Nanobody replacements at the surface of TusB

The starting design is a 113-residue nanobody modelled against the sulfurtransferase complex subunit TusB from Halomonas. All structures here, and all verdicts on whether binding rises, falls or holds, come from calculation rather than experiment.

Target sequence: MLHILNQRVDANCATNMLRVVAKSDEVVLIEKAVQACLKPEWTGFEQCKGRVYLLQEDLASRGLIDVAKRQTFSIVDMAGFLALSERHEQCVTWY

Starting nanobody: DVQLQASGGGSVQAGGSLRLSCVASQNILDFLFMGWYRQVPGSQRERVALILSNLHFYAGSVEGRFTISRDNAKNSIYLQMNNLKPEDSAVYYCRALGKEDYWGQGTQVTVSS

Folding the sequences together gives this model.
């Protein structure tokens, strides 16, 4: 399953997402959620290590590209986001 | 729950045109993206055309022949298919990603030589 989060990672929906993320699931952070690159201590990064992606376009609009690269976060553009959505049987958005 | 109803399929000779419609049961501005996929028996579904953040994405095999569009007032997306080829024969599915991943039941397109 692909989990899509568009809220801040301290929101209730982010907590609820982390309760149901399975070992084979992936997480993509879009919109406000890309601000998580400023919070490397967020438990979702450790719980989902190697399976969290940040949308490039939303990082760029917030001036966060260099921060995300310096922290070595995984970044996908819109084509990469579509590819993520296609390699999972189901997608769910958390907001 | 969200429902997607696809229509406009049918049989046409090669070189012909068809227009597919997909009507959503909710405001389509609330989806992250909407688009069309197609599937032939025994193959995986493949992306045909999609609208994401006002950008249009097309499969290379249909670019220049197919046009995706939307009508927000009718909660609908469309696929205009021109210069149809036998290779375009498939079941065409409408997809919308909102809170969940929603799929229509599909509409058959058959292109004969």

Numbering runs sequentially along each chain, without an antibody scheme. The nanobody's Phe33, Arg47, Leu50, Leu52 and Phe57 gather around Leu82 on a target helix. On that helix, target Glu86 hydrogen-bonds to binder Tyr37 and forms a salt bridge with Arg47, while target Ser85 hydrogen-bonds to binder Arg95. CDR3 lies along a target strand, making backbone hydrogen bonds to its Cys91 and Thr93. Binder Leu32 and Leu97 cover target Ile4.

Every replacement is in the nanobody. Each mutant is built on and compared with the template, the best design so far, which is initially the starting design.

1. What does F57I/D101Y, in CDR2 and CDR3, do to binding? Prediction: Binding is reduced. In the template, Phe57 rests on target Leu82, and Asp101 makes a backbone hydrogen bond with target Cys91. The mutant cannot be placed reliably, so its contacts are unknown and neither replacement can be singled out.

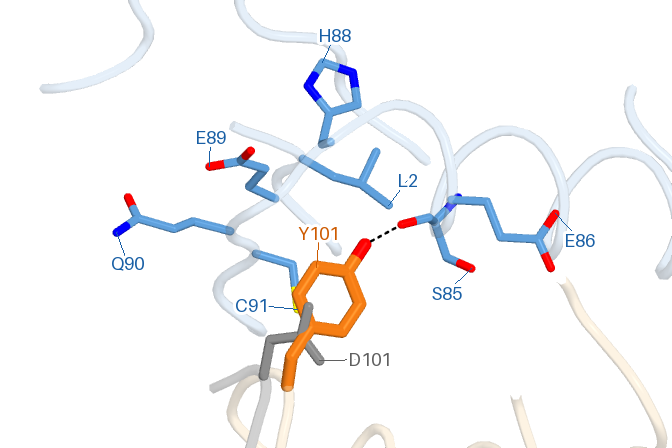
D101Y is shown near target Ser85, Glu89 and Cys91, with the old side chain gray, the new one orange and target residues blue. Only one of the repeated predictions is pictured each time, with dashes for its possible hydrogen bonds; only those that persist from model to model count as bonds in the text.

2. How does L52I/D101W, in the same loops, fare? Prediction: It is strongly disfavored by the calculation. No dependable binding arrangement emerges. Isoleucine branches closer to the backbone than Leu52, which lies against target Met78 and Leu82, and tryptophan is much bulkier than Asp101. Either could spoil the fit.

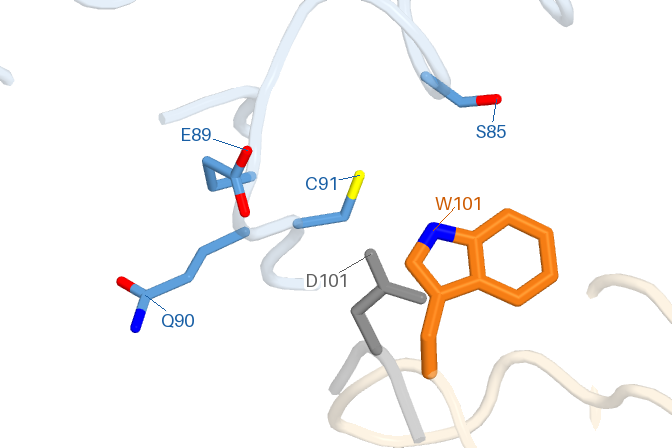
D101W is shown with target Ser85, Glu89, Gln90 and Cys91.

3. What follows from L32I/L52Y, in CDR1 and CDR2? Prediction: The pair is predicted to strengthen binding and becomes the template. Ile32 keeps target Ile30 and trades Ile4 for Thr93. Tyr52 leaves target Leu82 but keeps Met78, reaches Leu55 and Phe81, and hydrogen-bonds to Asp58. Nearby, binder Phe33 shifts from target Ser85 to Phe81, and Phe57 leaves Leu82. Tyrosine's ring and polar tip seem suited to a greasy patch with an acidic edge, although the replacements are not tested separately.

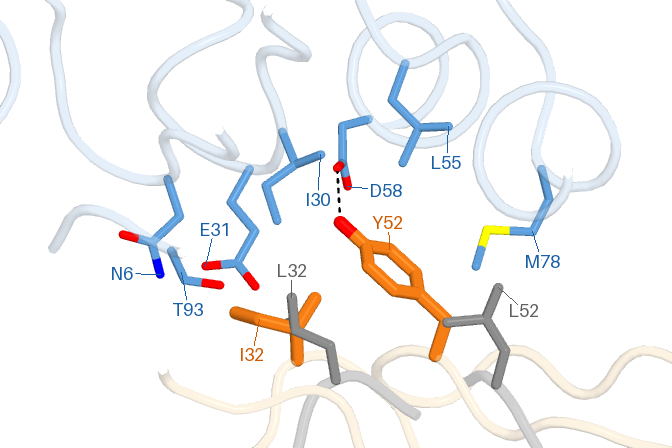
L52Y and L32I are shown with target Ile30, Leu55, Asp58, Met78 and Thr93.

4. What is the effect of G98A in CDR3? Prediction: Predicted binding is essentially unchanged, and the template keeps glycine. Both residues hydrogen-bond to target Thr93 through their backbone. The added methyl group appears to be tolerated but finds no partner.

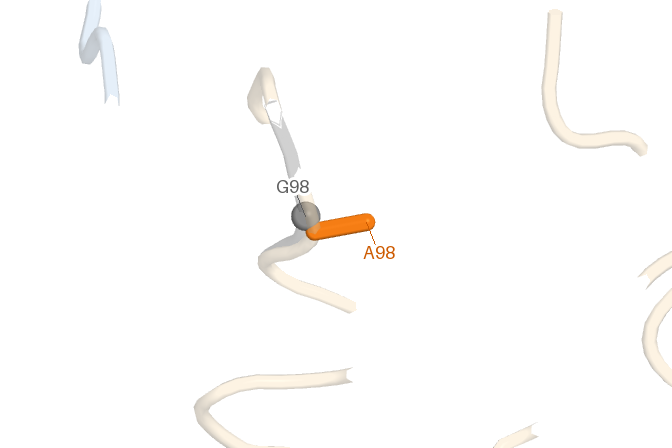
G98A is shown with no target residue near enough to draw.

5. How does binding respond to R95I at the base of CDR3? Prediction: It is sharply reduced. Arg95 hydrogen-bonds to target Ser85, including its backbone, which an isoleucine side chain cannot do. The mutant has no trustworthy docked position, suggesting that this polar link helps hold the nanobody in place.

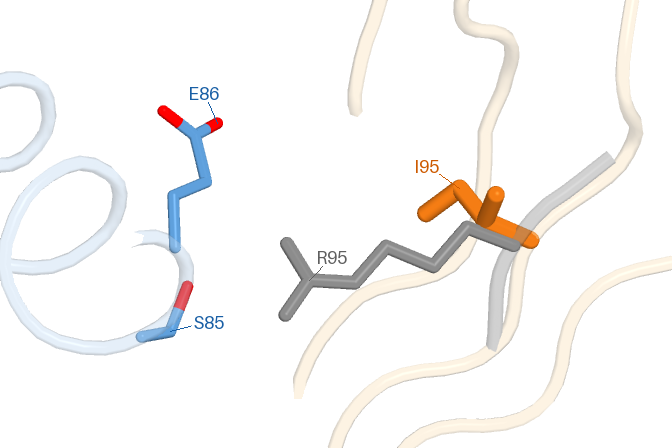
R95I, laid onto the earlier design's pose, is shown with target Ser85 and Glu86.

6. What happens with L50R/F57H, both in CDR2? Prediction: The pair is predicted to diminish binding greatly. Leu50 sits on target Leu82, and Phe57 now sits on target Met78. Putting charged or polar groups against these nonpolar residues is a plausible cause, but the mutant's placement is too uncertain to confirm it.

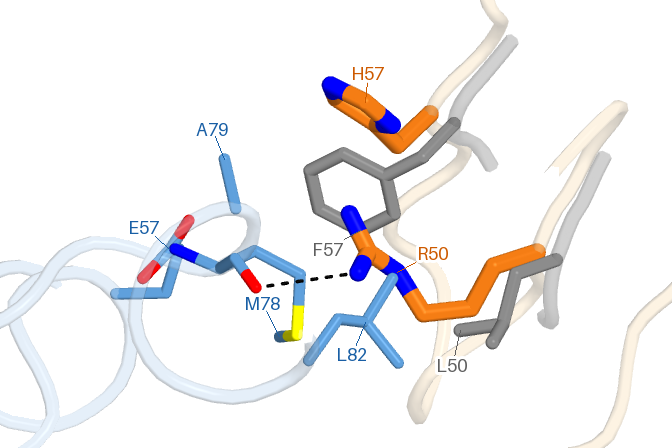
L50R and F57H are shown with target Glu57, Met78, Ala79 and Leu82.

7. How does I32E/Y52N compare with the template? Prediction: The calculation strongly disfavors it. Glutamate puts a charge where Ile32 meets target Ile30 and Thr93, and asparagine lacks the ring that Tyr52 spreads over target Met78 and Phe81. The model settles on no convincing complex, so the share due to each replacement is unknown.

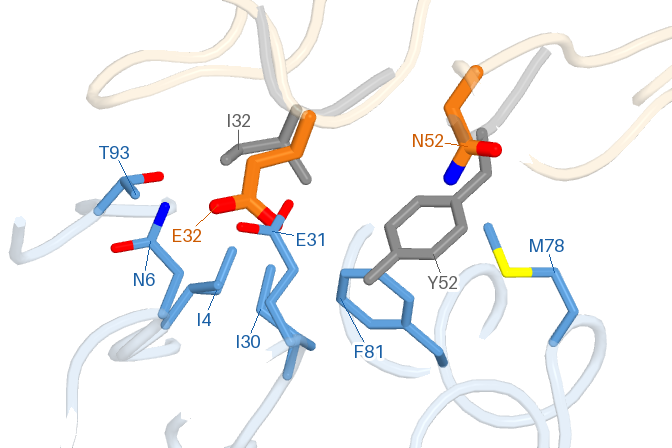
I32E and Y52N, laid onto the earlier design's pose, are shown with target Ile30, Met78, Phe81 and Thr93.

8. What does F57Y do in CDR2? Prediction: It is predicted to boost binding and is carried forward. The ring moves from target Met78 to Leu82, restoring a contact of the starting design. No hydrogen bond appears for the new hydroxyl, so better seating of the ring is the likelier explanation.

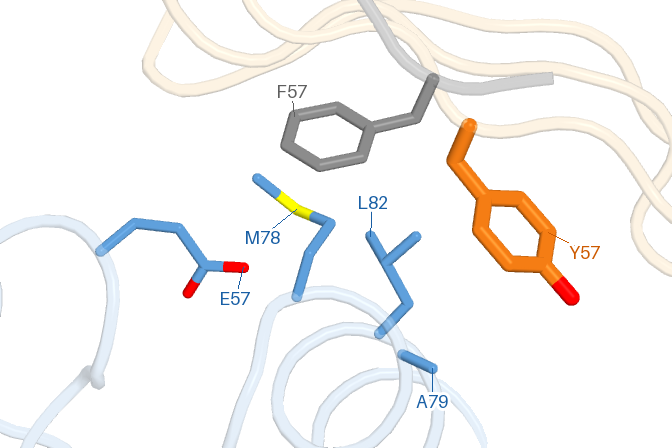
F57Y is shown with target Glu57, Met78, Ala79 and Leu82.

9. How does D101Y behave on its own? Prediction: It is disfavored by the calculation. Asp101 by now only grazes target Cys91. Tyrosine lies against target Ser85, Glu89, Gln90 and Cys91 and hydrogen-bonds to the backbone of Ser85 and His88. These richer contacts do not explain the result, and they show that touching more of the target need not help.

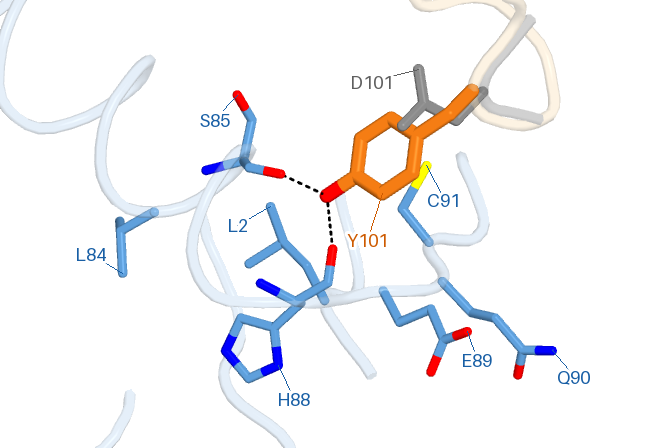
D101Y is shown with target Ser85, His88, Glu89, Gln90 and Cys91.

10. What comes of S53N in CDR2? Prediction: Predicted binding is improved, and Asn53 joins the template. Serine has no lasting contact with the target, whereas asparagine hydrogen-bonds to Glu31 in a target loop. Its longer side chain probably brings a hydrogen-bond donor within reach of the carboxylate.

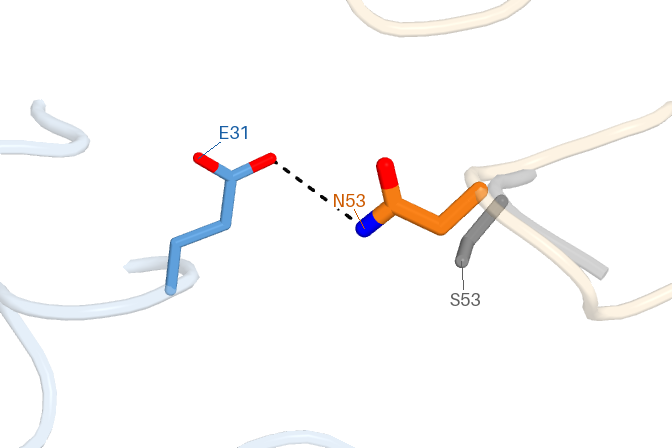
S53N is shown with target Glu31.

11. What is the outcome of Y52K/Y57T in CDR2? Prediction: The mutant is predicted to weaken binding severely. Lys52 forms a salt bridge with target Glu57 and still touches Met78 and Phe81, but loses target Leu55 and Asp58. Thr57 only brushes target Met78 and Leu82, and binder Leu55 comes away from Glu57. The new charge pair apparently cannot make up for both missing rings.

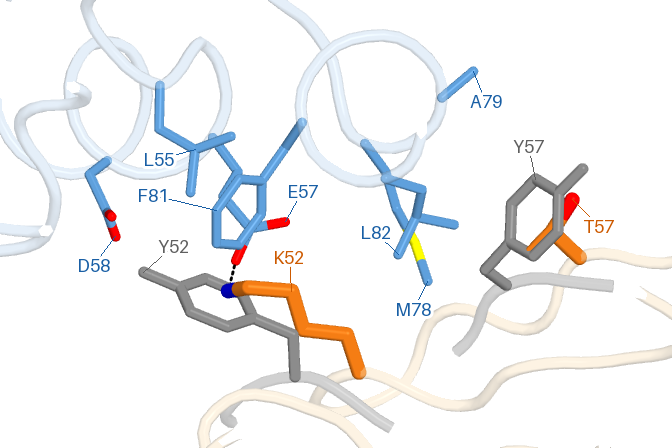
Y52K and Y57T are shown with target Glu57, Asp58, Met78, Phe81 and Leu82.

12. How does L55R, also in CDR2, affect binding? Prediction: Binding is reduced. Binder Leu55 rests against target Glu57 and Met78, while arginine makes a salt bridge with Glu57 and gives up Met78. Binder Tyr52 and Tyr57 also pick up target Glu57, losing their packing against Asp58 and Leu82, respectively. This rearrangement may cost more than the salt bridge returns.

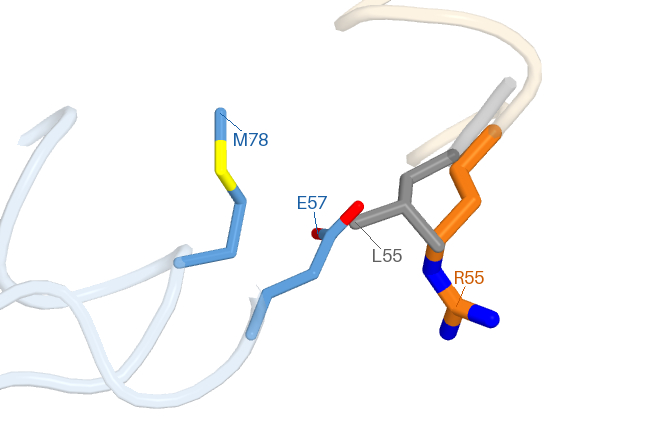
L55R is shown with target Glu57 and Met78.

13. What does F31V/Y52F, in CDR1 and CDR2, produce? Prediction: Predicted binding is greatly reduced. Position 31 makes no consistent target contact with either side chain. Phe52 retains target Met78 and Phe81 but loses target Leu55 and the hydrogen bond to Asp58. That points to the missing hydroxyl, although Val31 could also alter the shape of CDR1.

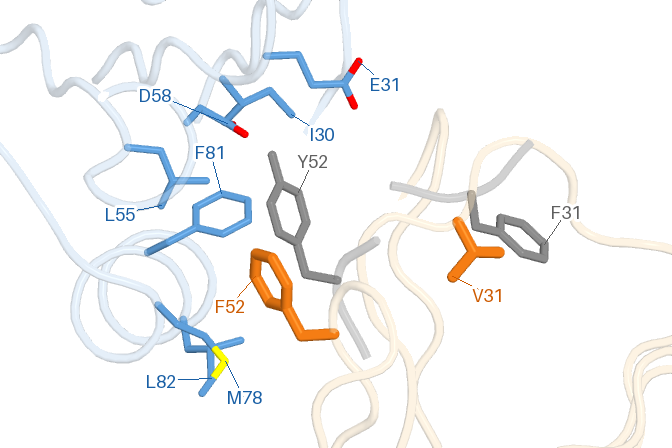
Y52F and F31V are shown with target Ile30, Leu55, Asp58, Met78 and Phe81.

14. How does F33E in CDR1 fare? Prediction: It is heavily disfavored by the calculation. Phe33 nestles against target Phe81 and Leu82, where a carboxylate would probably shed water without finding a compensating charge. No reliable fit is found for the mutant.

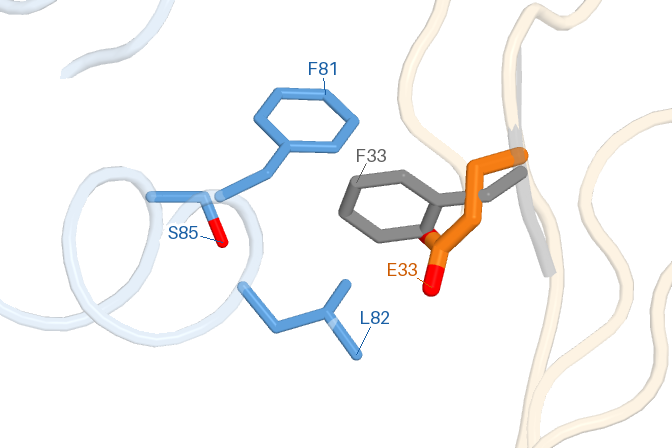
F33E is shown with target Phe81, Leu82 and Ser85.

15. What happens with Y52H alone? Prediction: It is predicted to diminish binding greatly. Of the tyrosine's partners, histidine keeps only target Met78, losing Leu55, Phe81 and the bond to Asp58. This single replacement confirms the importance of Tyr52 in the model, and suggests that a smaller polar ring cannot span the site.

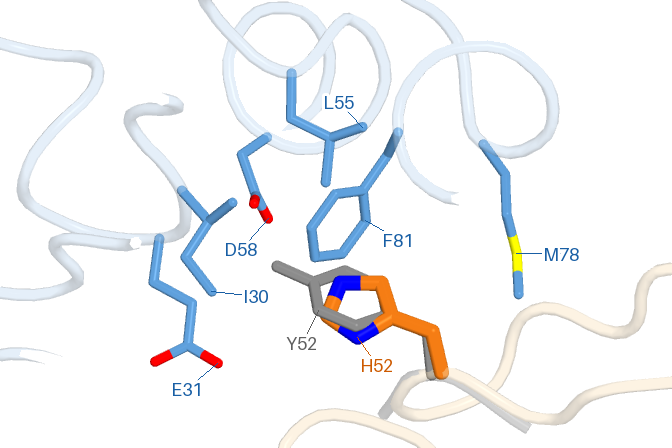
Y52H is shown with target Leu55, Asp58, Met78 and Phe81.

16. What is the effect of F33Y in CDR1? Prediction: Binding is sharply reduced. Tyrosine keeps target Phe81 and Leu82 and adds a hydrogen bond to Ser85, so the contacts give no evident reason for the drop. Taken with F33E, the result suggests that this position tolerates polar groups poorly.

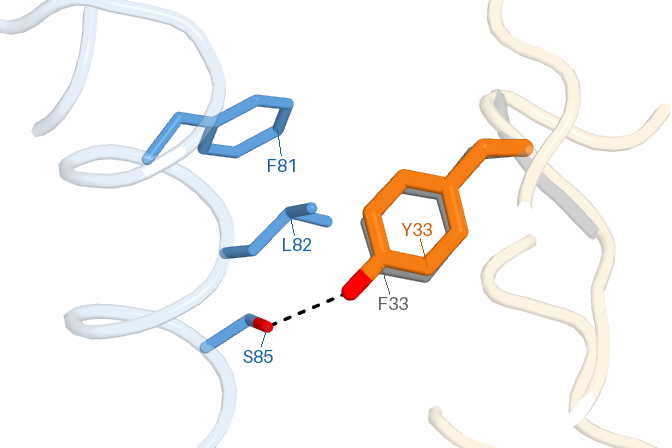
F33Y is shown with target Phe81, Leu82 and Ser85.

17. How does binding respond to L97W in CDR3? Prediction: The replacement is predicted to weaken it severely. Leu97 touches target Ile4, and tryptophan extends to target Leu2, Phe81, Ser85 and Cys91 as well. However, binder Arg95 loses its hydrogen bonds to Ser85, and Tyr37 no longer packs against target Glu86. The large ring seems to crowd out the same link that R95I removes.

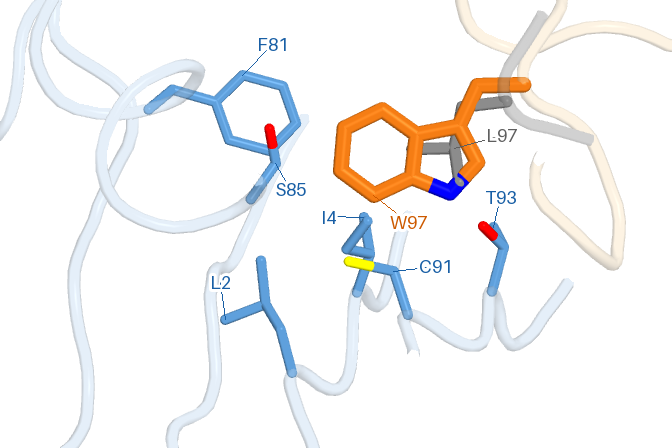
L97W is shown with target Leu2, Ile4, Phe81, Ser85 and Cys91.

18. What follows from E100I/D101N in CDR3? Prediction: The pair is favored by the calculation and becomes the template. Both old residues merely skim target Cys91. Ile100 lightly touches target Cys91 and Val92, and Asn101 settles against Cys91. Binder Leu97 and Lys99 gain packing and a hydrogen bond, respectively, at target Thr93. Shedding negative charge near the target's Glu86 and Glu89 may help, but D101Y also removes a charge, so size probably matters too. Neither replacement can be credited alone.

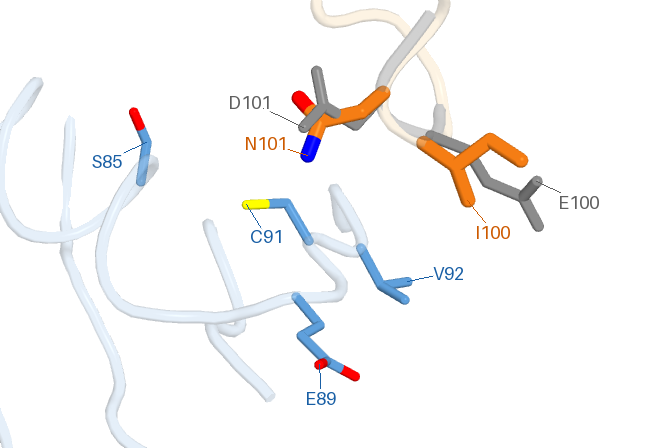
D101N and E100I are shown with target Ser85, Glu89, Cys91 and Val92.

The best design overall carries L32I/L52Y/S53N/F57Y/E100I/D101N. Its interface is modelled with confidence, and its predicted binding is much stronger than that of the start.

Final nanobody: DVQLQASGGGSVQAGGSLRLSCVASQNILDFIFMGWYRQVPGSQRERVALIYNNLHYYAGSVEGRFTISRDNAKNSIYLQMNNLKPEDSAVYYCRALGKINYWGQGTQVTVSS

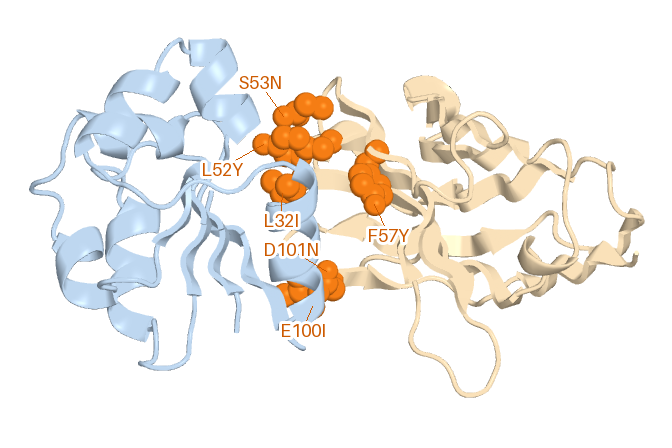
The whole final complex is shown with the target pale blue, the binder pale orange and side chains that differ from the start as orange spheres.

The predictions favor a binder that covers the target's Met78, Phe81 and Leu82 with well-fitted nonpolar and aromatic side chains: phenylalanine at 33, leucine at 50, and tyrosines at 52 and 57. Tyr52 appears to need both its ring and its reach to target Asp58. Around this patch they favor hydrogen-bond donors, with Asn53 facing target Glu31, Arg95 facing Ser85, and Tyr37 and Arg47 facing Glu86. Along the target strand from Cys91 to Thr93, the preferred CDR3 keeps its backbone hydrogen bonds, with leucine at 97 and the uncharged pair Ile100 and Asn101. Aliphatic residues remain at binder positions 32 and 55.

The predictions argue against polar groups at 33, against replacing Tyr52 or Arg95, and against large rings at 97 or 101. They also disfavor a salt bridge to target Glu57 gained at the expense of existing packing. On this surface, a new contact tends to help only when the central packing and the hydrogen bonds around it stay intact.